# Side-chain changes in a nanobody against Drosophila ubiquitin-like protein 5

The site on Drosophila melanogaster ubiquitin-like protein 5 posed a mixed chemical problem: acidic residues lay beside loops bearing aromatic rings, a methionine and a lysine. A binder had to cover the nonpolar surface while leaving the charges solvated or paired. All structures and effects on binding described here were computed, not measured.

Target sequence: MIEITCNDRLGKKVRVKCNPDDTIGDLKKLIAAQTGTKHEKIVLKKWYTIFKDPIRLSDYEIHDGMNLELYYQ

Starting nanobody: EVQLVESGGGVVQPGGSLRLSCAASGFTLSKYPGYWYRQAAGIERELIASILRSGITNYVDSVKGRFTISRDNSENTMYLQMNSLRAEDTGLYYCAAGSRTPLDSGFRPDYWGQGTLVTVSS

The two are predicted to dock like this:
């Protein structure tokens, strides 16, 4: 179990507990549940990487306590 | 002794191709994320391509679709295939590796090569 912080463009933080084996799509669904938004509207980025739904958090080397950028499309 | 040694740089015309090599010794390259950086004159060194332990690659927009990072674990060597070269690709190209990734605070690769010069001249 790891905790990821997703920061939106307004500085609002969404903290999500998840598993390293979860996919980016799974993480988006957890974020959507906490924020009352649709997971299909969520884009997660860091640096120049746009994270793709079917890929696991561990394959992107996303670790406990990392901050991701949260955007709505 | 830990070393990264780049090779394959040279002079090429616009639209041409080059393949850069980064041979690693003293450590196993596939145990670390790998990177290619470039530095144009008067500009800070910029990261242009990355390959993670899992094999996932990423690129800056300016090289997407033209450059390909790859790794040959049997040769302990990382590559940058550069196609459709442009004058603005001219610069010194460095390979790098380290246990941190751009996702980490204070990211900077632990190991660096000496650089290989690429000149794209019209």

Numbering is sequential along each chain and follows no antibody scheme. In the starting design, the binder's CDR2 loop met target Tyr48, Thr49, Ile55, Asp59, Tyr60 and Glu61, while CDR3 reached target Lys46, Trp47, Phe51, Glu61 and Met66. Each variant changed only the binder and was compared with the baseline, the best design up to that point. Only improvements were carried forward.

## 1. Ile56Arg + Asn58Leu + Pro102Val

In this variant, predicted recognition of the target was far poorer. Binder Ile56 had rested against target Ile55, Asp59 and Tyr60, Asn58 had hydrogen-bonded to target Thr49, and Pro102 had touched target Trp47. The variant could not be placed reliably, and no single change could be blamed.

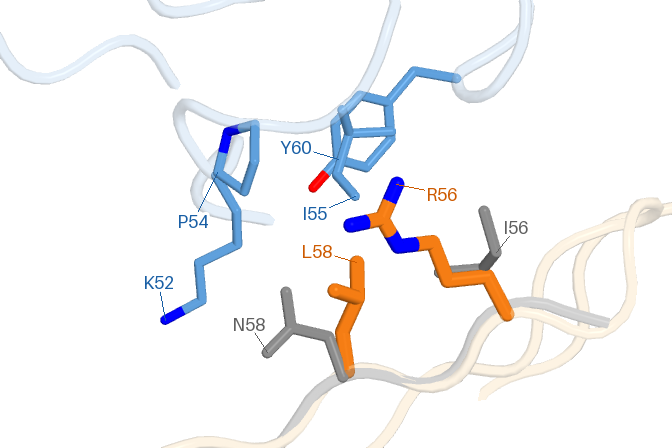
Asn58Leu and Ile56Arg near target Lys52, Pro54, Ile55 and Tyr60, with the old binder overlaid on the new pose (old side chains gray, new orange, target blue). Each close-up shows one of several predicted models, with close polar atoms joined by dashes; the text counts only contacts that most of the models share.

## 2. Leu52Tyr

Where Leu52Tyr was made, modelled affinity was preserved. Like leucine, this CDR2 tyrosine lay against target Tyr60 and Glu61, suggesting room for a ring but no advantage from it.

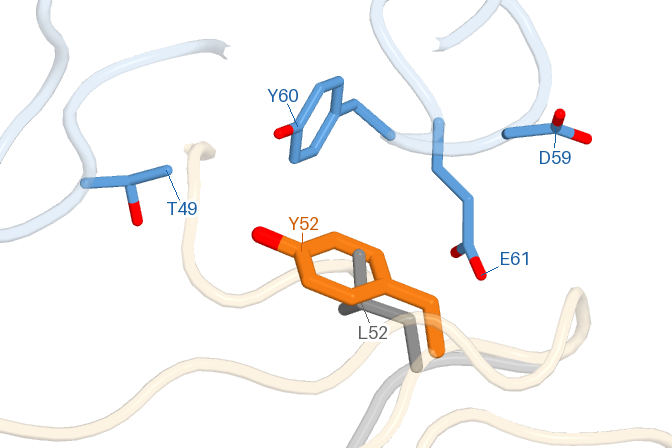
Leu52Tyr beside target Thr49, Asp59, Tyr60 and Glu61.

## 3. Ser54Lys

Ser54Lys amounted to a neutral change in predicted binding. In CDR2, a hydrogen bond to the backbone of target Asp59 gave way to a salt bridge with its side chain, apparently an even trade.

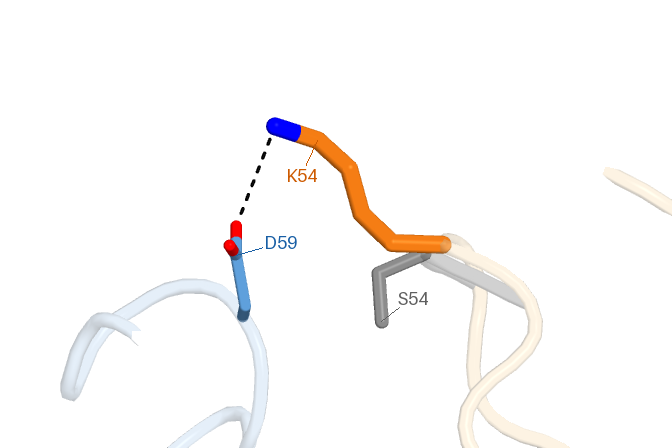
Ser54Lys beside target Asp59.

## 4. Ser54His + Asn58Leu + Asp104Val

These changes severely compromised computed affinity. They removed the CDR2 side chains that hydrogen-bonded to target Asp59 and Thr49, and a CDR3 aspartate that grazed target His63 and Met66. No dependable binding geometry emerged. Asn58Leu also featured in variant 1, but was never tested alone.

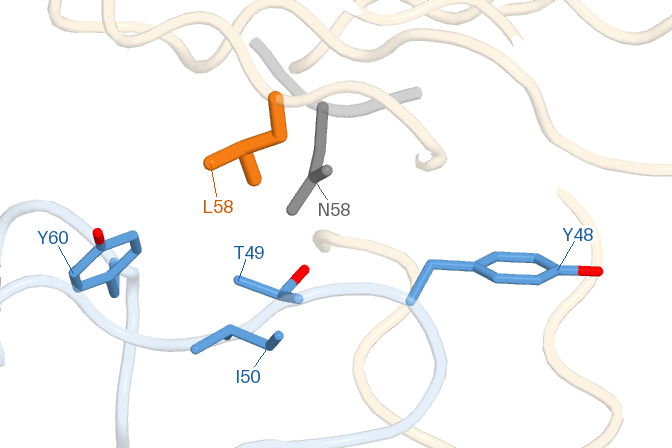
Asn58Leu among target Tyr48, Thr49, Ile50 and Tyr60.

## 5. Thr101Arg

In the Thr101Arg variant, modelled recognition was far poorer. The CDR3 threonine had sat against target Glu61. Although arginine could in principle pair with that acid, the complex became uncertain, perhaps because the side chain was too long for the space.

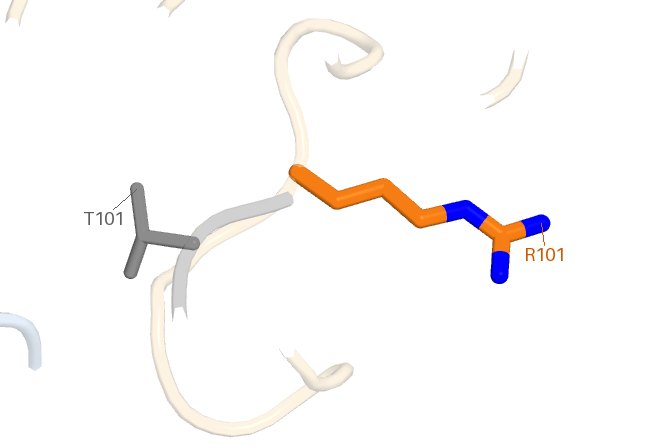
Thr101Arg, with the old binder overlaid on the new pose and no target residue near enough to draw.

## 6. Leu52His

Where Leu52His was made, predicted affinity fell steeply, and the binder had no reliable placement. Because tyrosine had been tolerated, bulk was an unlikely cause. The polar imidazole may have replaced leucine poorly against target Tyr60.

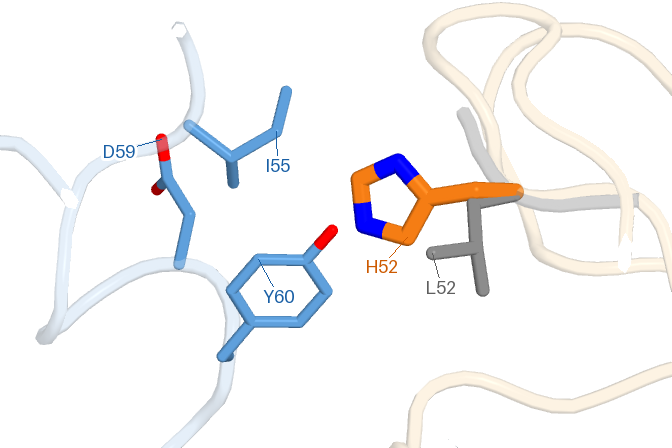
Leu52His near target Ile55, Asp59 and Tyr60, with the old binder overlaid on the new pose.

## 7. Thr101Ser + Leu103Phe + Ser105Glu

This CDR3 combination was a predicted improvement and became the baseline. Ser101 gained a hydrogen bond to the backbone of target Glu61 and touched target Met66. Phe103 kept leucine's contacts with target Lys46, Phe51 and Met66, and its broader ring reached target Thr49. Glu105 formed a salt bridge with target Lys46, where serine had lacked a steady partner. Any of these could have contributed.

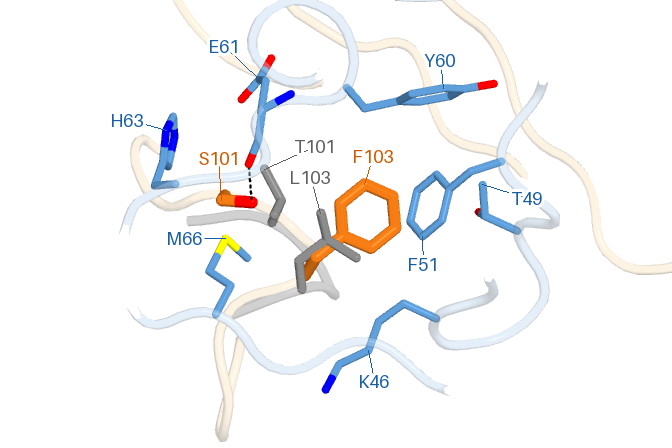
Leu103Phe and Thr101Ser among target Lys46, Thr49, Phe51, Glu61 and Met66.

## 8. Leu52Lys

Leu52Lys severely compromised expected affinity, leaving no trustworthy arrangement of the complex despite the nearby target Glu61. Together with the histidine and tyrosine results, this suggested that binder position 52 needed a substantial nonpolar surface against target Tyr60.

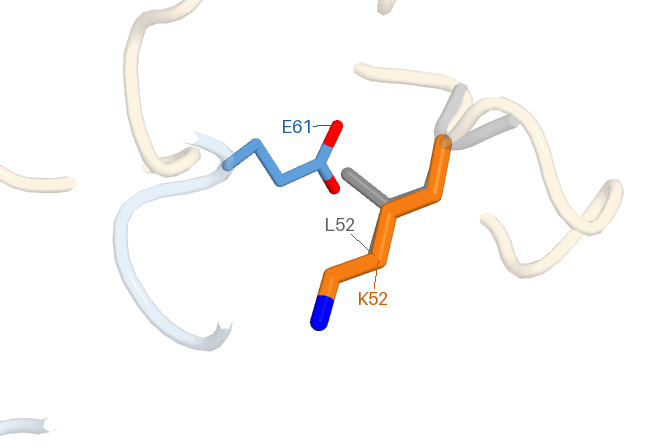
Leu52Lys near target Glu61, with the old binder overlaid on the new pose.

## 9. Phe103Leu + Glu105Pro + Gly106Pro

In this variant, computed recognition was poorer. Leu103 no longer reached target Thr49, Pro105 could not pair with target Lys46, and binder Ser101 lost its hydrogen bond. Position 106 made no steady contact before or after, although consecutive prolines may have constrained CDR3 unfavorably.

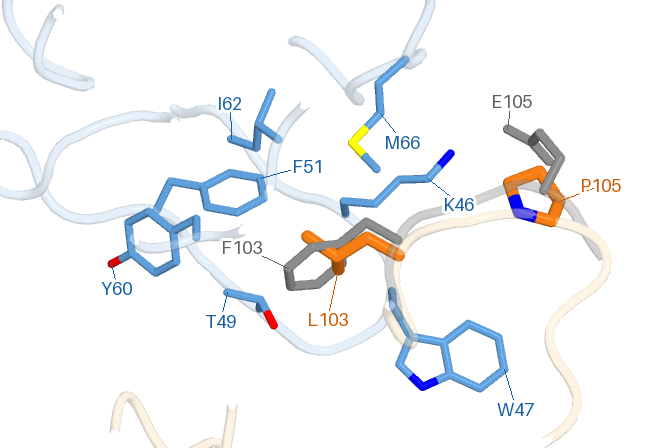
Phe103Leu and Glu105Pro near target Lys46, Trp47, Thr49, Phe51 and Met66.

## 10. Ile56Leu + Asn58Ala + Phe103Ile

Where these changes were made, predicted affinity held roughly steady. Leu56 kept isoleucine's partners, whereas Ala58 and Ile103 exchanged their predecessors' contacts for target Trp47. The binder's Ser101 hydrogen bond and Glu105 salt bridge disappeared. New contacts may have compensated: binder Asp61 met target Tyr48, and binder Arg100 and Pro102 met target His63.

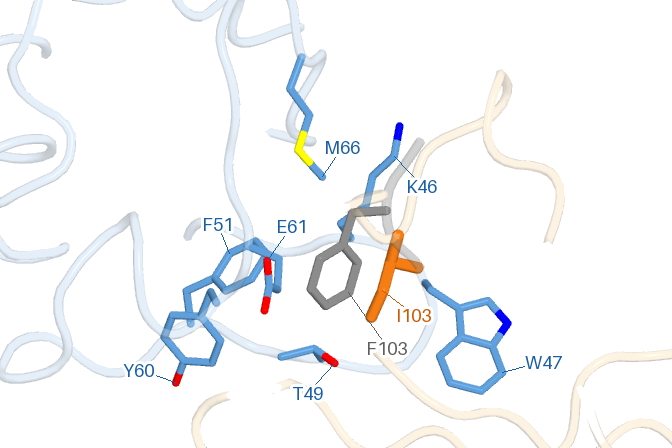
Phe103Ile among target Lys46, Trp47, Thr49, Phe51 and Met66.

## 11. Ser54Ala

Ser54Ala was computed to be a neutral change. Alanine still touched target Asp59 but could not reproduce serine's hydrogen bond. Either that bond mattered little, or new ones from binder Asn58 and Asp104 to target Tyr48 and His63 offset its loss.

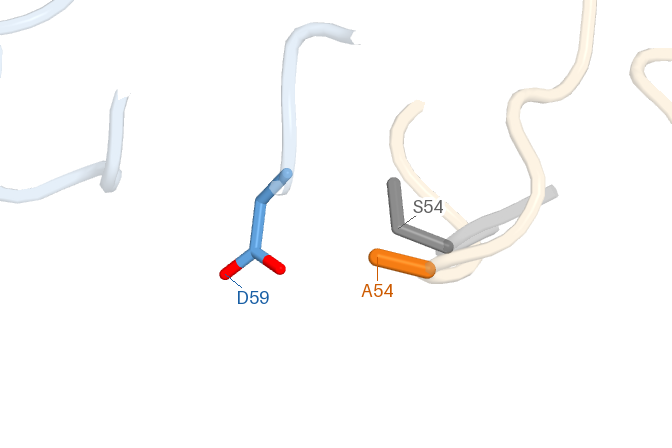
Ser54Ala beside target Asp59.

## 12. Phe107Arg

Phe107Arg spared modelled affinity for the target. Neither side chain at this CDR3 position engaged the target consistently, which probably explained why a charge could replace a ring.

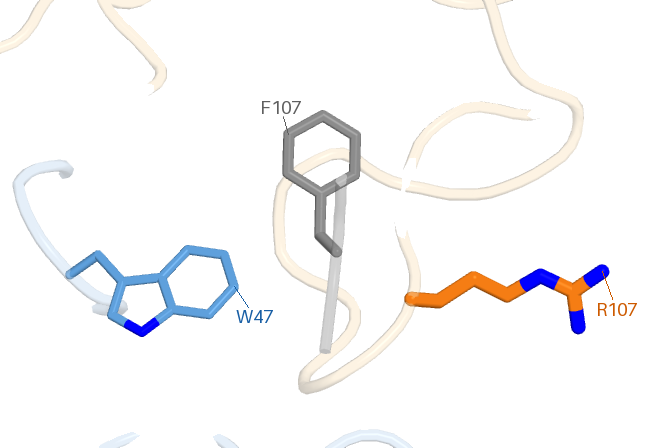
Phe107Arg with target Trp47.

## 13. Lys31Arg + Asn58Gly + Pro102Phe

In this variant, predicted recognition was poorer. Position 31 in CDR1 remained without a steady partner, Gly58 gave up the hydrogen bond to target Thr49, and Phe102 leaned on target Trp47. Binder Ser101 and Glu105 also lost their polar links, suggesting a shift in CDR3, though the individual effects were not separable.

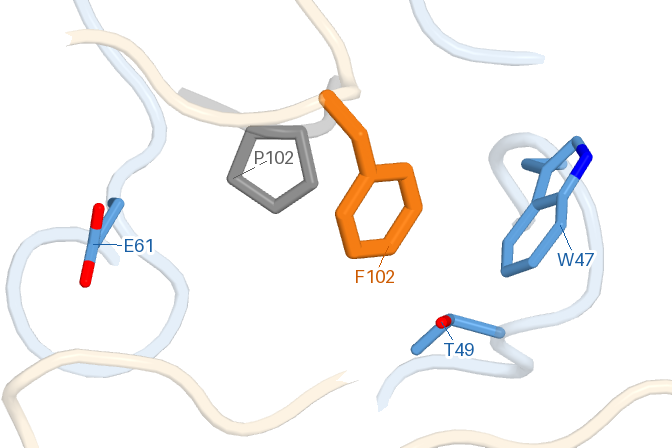
Pro102Phe near target Trp47, Thr49 and Glu61.

## 14. Arg53Tyr

Where Arg53Tyr was made, expected affinity dropped. This CDR2 arginine had held target Glu61 through a salt bridge and a backbone hydrogen bond. Loss of the positive charge was a plausible cause, but the new geometry was too uncertain to interpret.

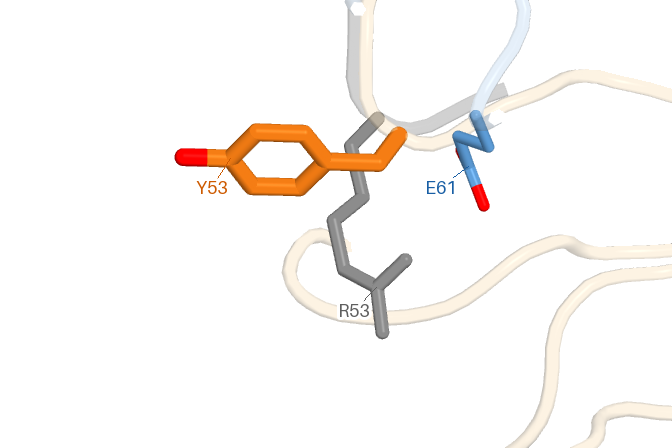
Arg53Tyr with target Glu61.

## 15. Leu52Tyr + Asn58Thr + Phe103Gln

This combination was a setback for predicted binding. Tyr52 kept leucine's contacts, while Thr58 touched target Thr49 and Tyr60 without asparagine's hydrogen bond. Gln103 lost contact with target Thr49 but hydrogen-bonded to target Lys46 and Tyr60, and neighboring CDR3 residues gained hydrogen bonds too. These gains may not have repaid the cost of burying polar groups, although the contacts alone did not explain the decline.

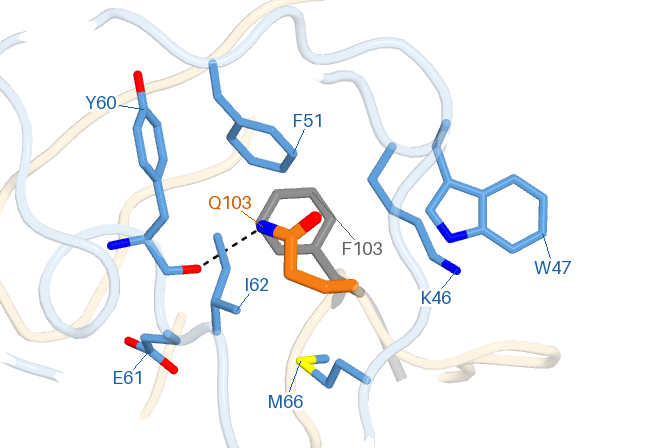
Phe103Gln among target Lys46, Trp47, Phe51, Tyr60 and Met66.

## 16. Pro33Asn

Pro33Asn boosted computed affinity and joined the baseline. The CDR1 proline had rested against target Glu61, which asparagine only brushed. Binder Leu52 lost contact with that glutamate, and binder Arg53 lost its backbone hydrogen bond to it. The contacts therefore did not account for the gain.

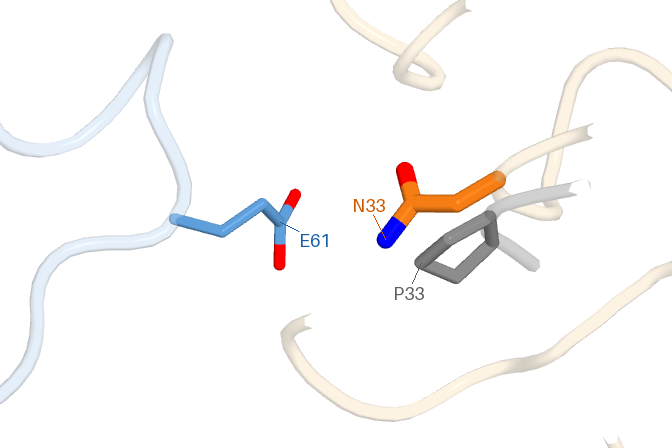
Pro33Asn beside target Glu61.

## 17. Phe103Tyr

In the Phe103Tyr variant, modelled recognition was better, and the change was carried forward. Tyrosine retained the ring's contacts with target Lys46, Thr49, Phe51 and Met66, reached target Trp47, and hydrogen-bonded to target Thr49. The hydroxyl probably added a polar anchor without sacrificing aromatic packing.

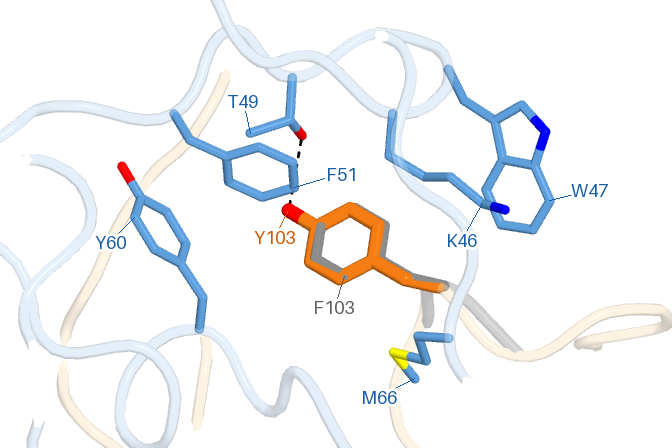
Phe103Tyr among target Lys46, Trp47, Thr49, Phe51 and Met66.

## 18. Pro102Phe

Where Pro102Phe was made alone, predicted affinity fell sharply. Proline had only skimmed target Trp47 and Glu61, whereas phenylalanine pressed against target Trp47 and Tyr48. However, binder Ser101 lost its hold on target Glu61, and binder Asn58 lost a hydrogen bond to the backbone of target Tyr48. Proline may have maintained a CDR3 shape that the bulky ring disturbed.

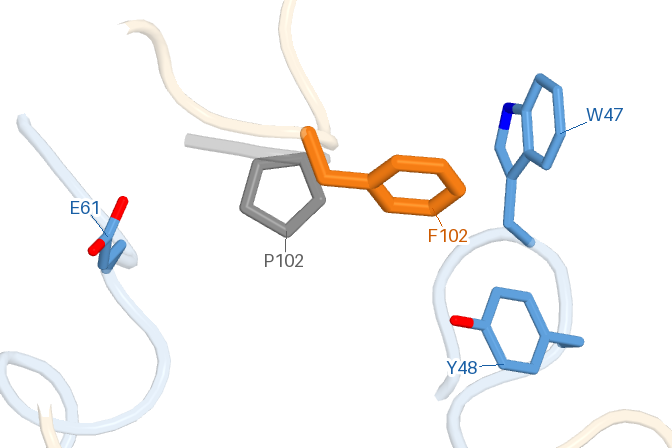
Pro102Phe near target Trp47, Tyr48 and Glu61.

## The resulting design and the target's preferences

The best design, variant 17, carried Pro33Asn + Thr101Ser + Leu103Tyr + Ser105Glu. Its predicted binding was far better than that of the starting nanobody, although the interface was modelled with only moderate confidence.

Final nanobody: EVQLVESGGGVVQPGGSLRLSCAASGFTLSKYNGYWYRQAAGIERELIASILRSGITNYVDSVKGRFTISRDNSENTMYLQMNSLRAEDTGLYYCAAGSRSPYDEGFRPDYWGQGTLVTVSS

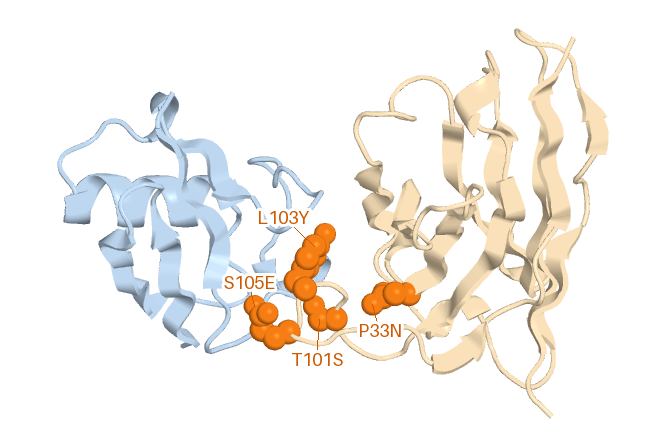
The whole final complex, with the target pale blue, the binder pale orange and side chains that differ from the start as orange spheres.

In CDR3, the predictions favored tyrosine at 103, spanning target Lys46, Trp47, Phe51 and Met66 while hydrogen-bonding to target Thr49. They also favored a small Ser101 against target Glu61 and an acidic Glu105 opposite target Lys46, although neither was tested alone.

Around target Glu61, they favored a positive Arg53 and a polar Asn33, which hydrogen-bonded to that acid in the final model. Nonpolar Leu52 and Ile56 covered target Tyr60, and Asn58 bonded to target Tyr48 and Thr49, though alanine at 58 was tolerated in one combination. Binder positions 54 and 107 accepted the replacements tried.

The predictions disfavored histidine or lysine at binder position 52, tyrosine at 53, arginine at 101 and phenylalanine at 102. Placing a positive charge near an acid, or a ring near other rings, was not enough: the favored side chains fitted their positions while leaving the interface largely intact.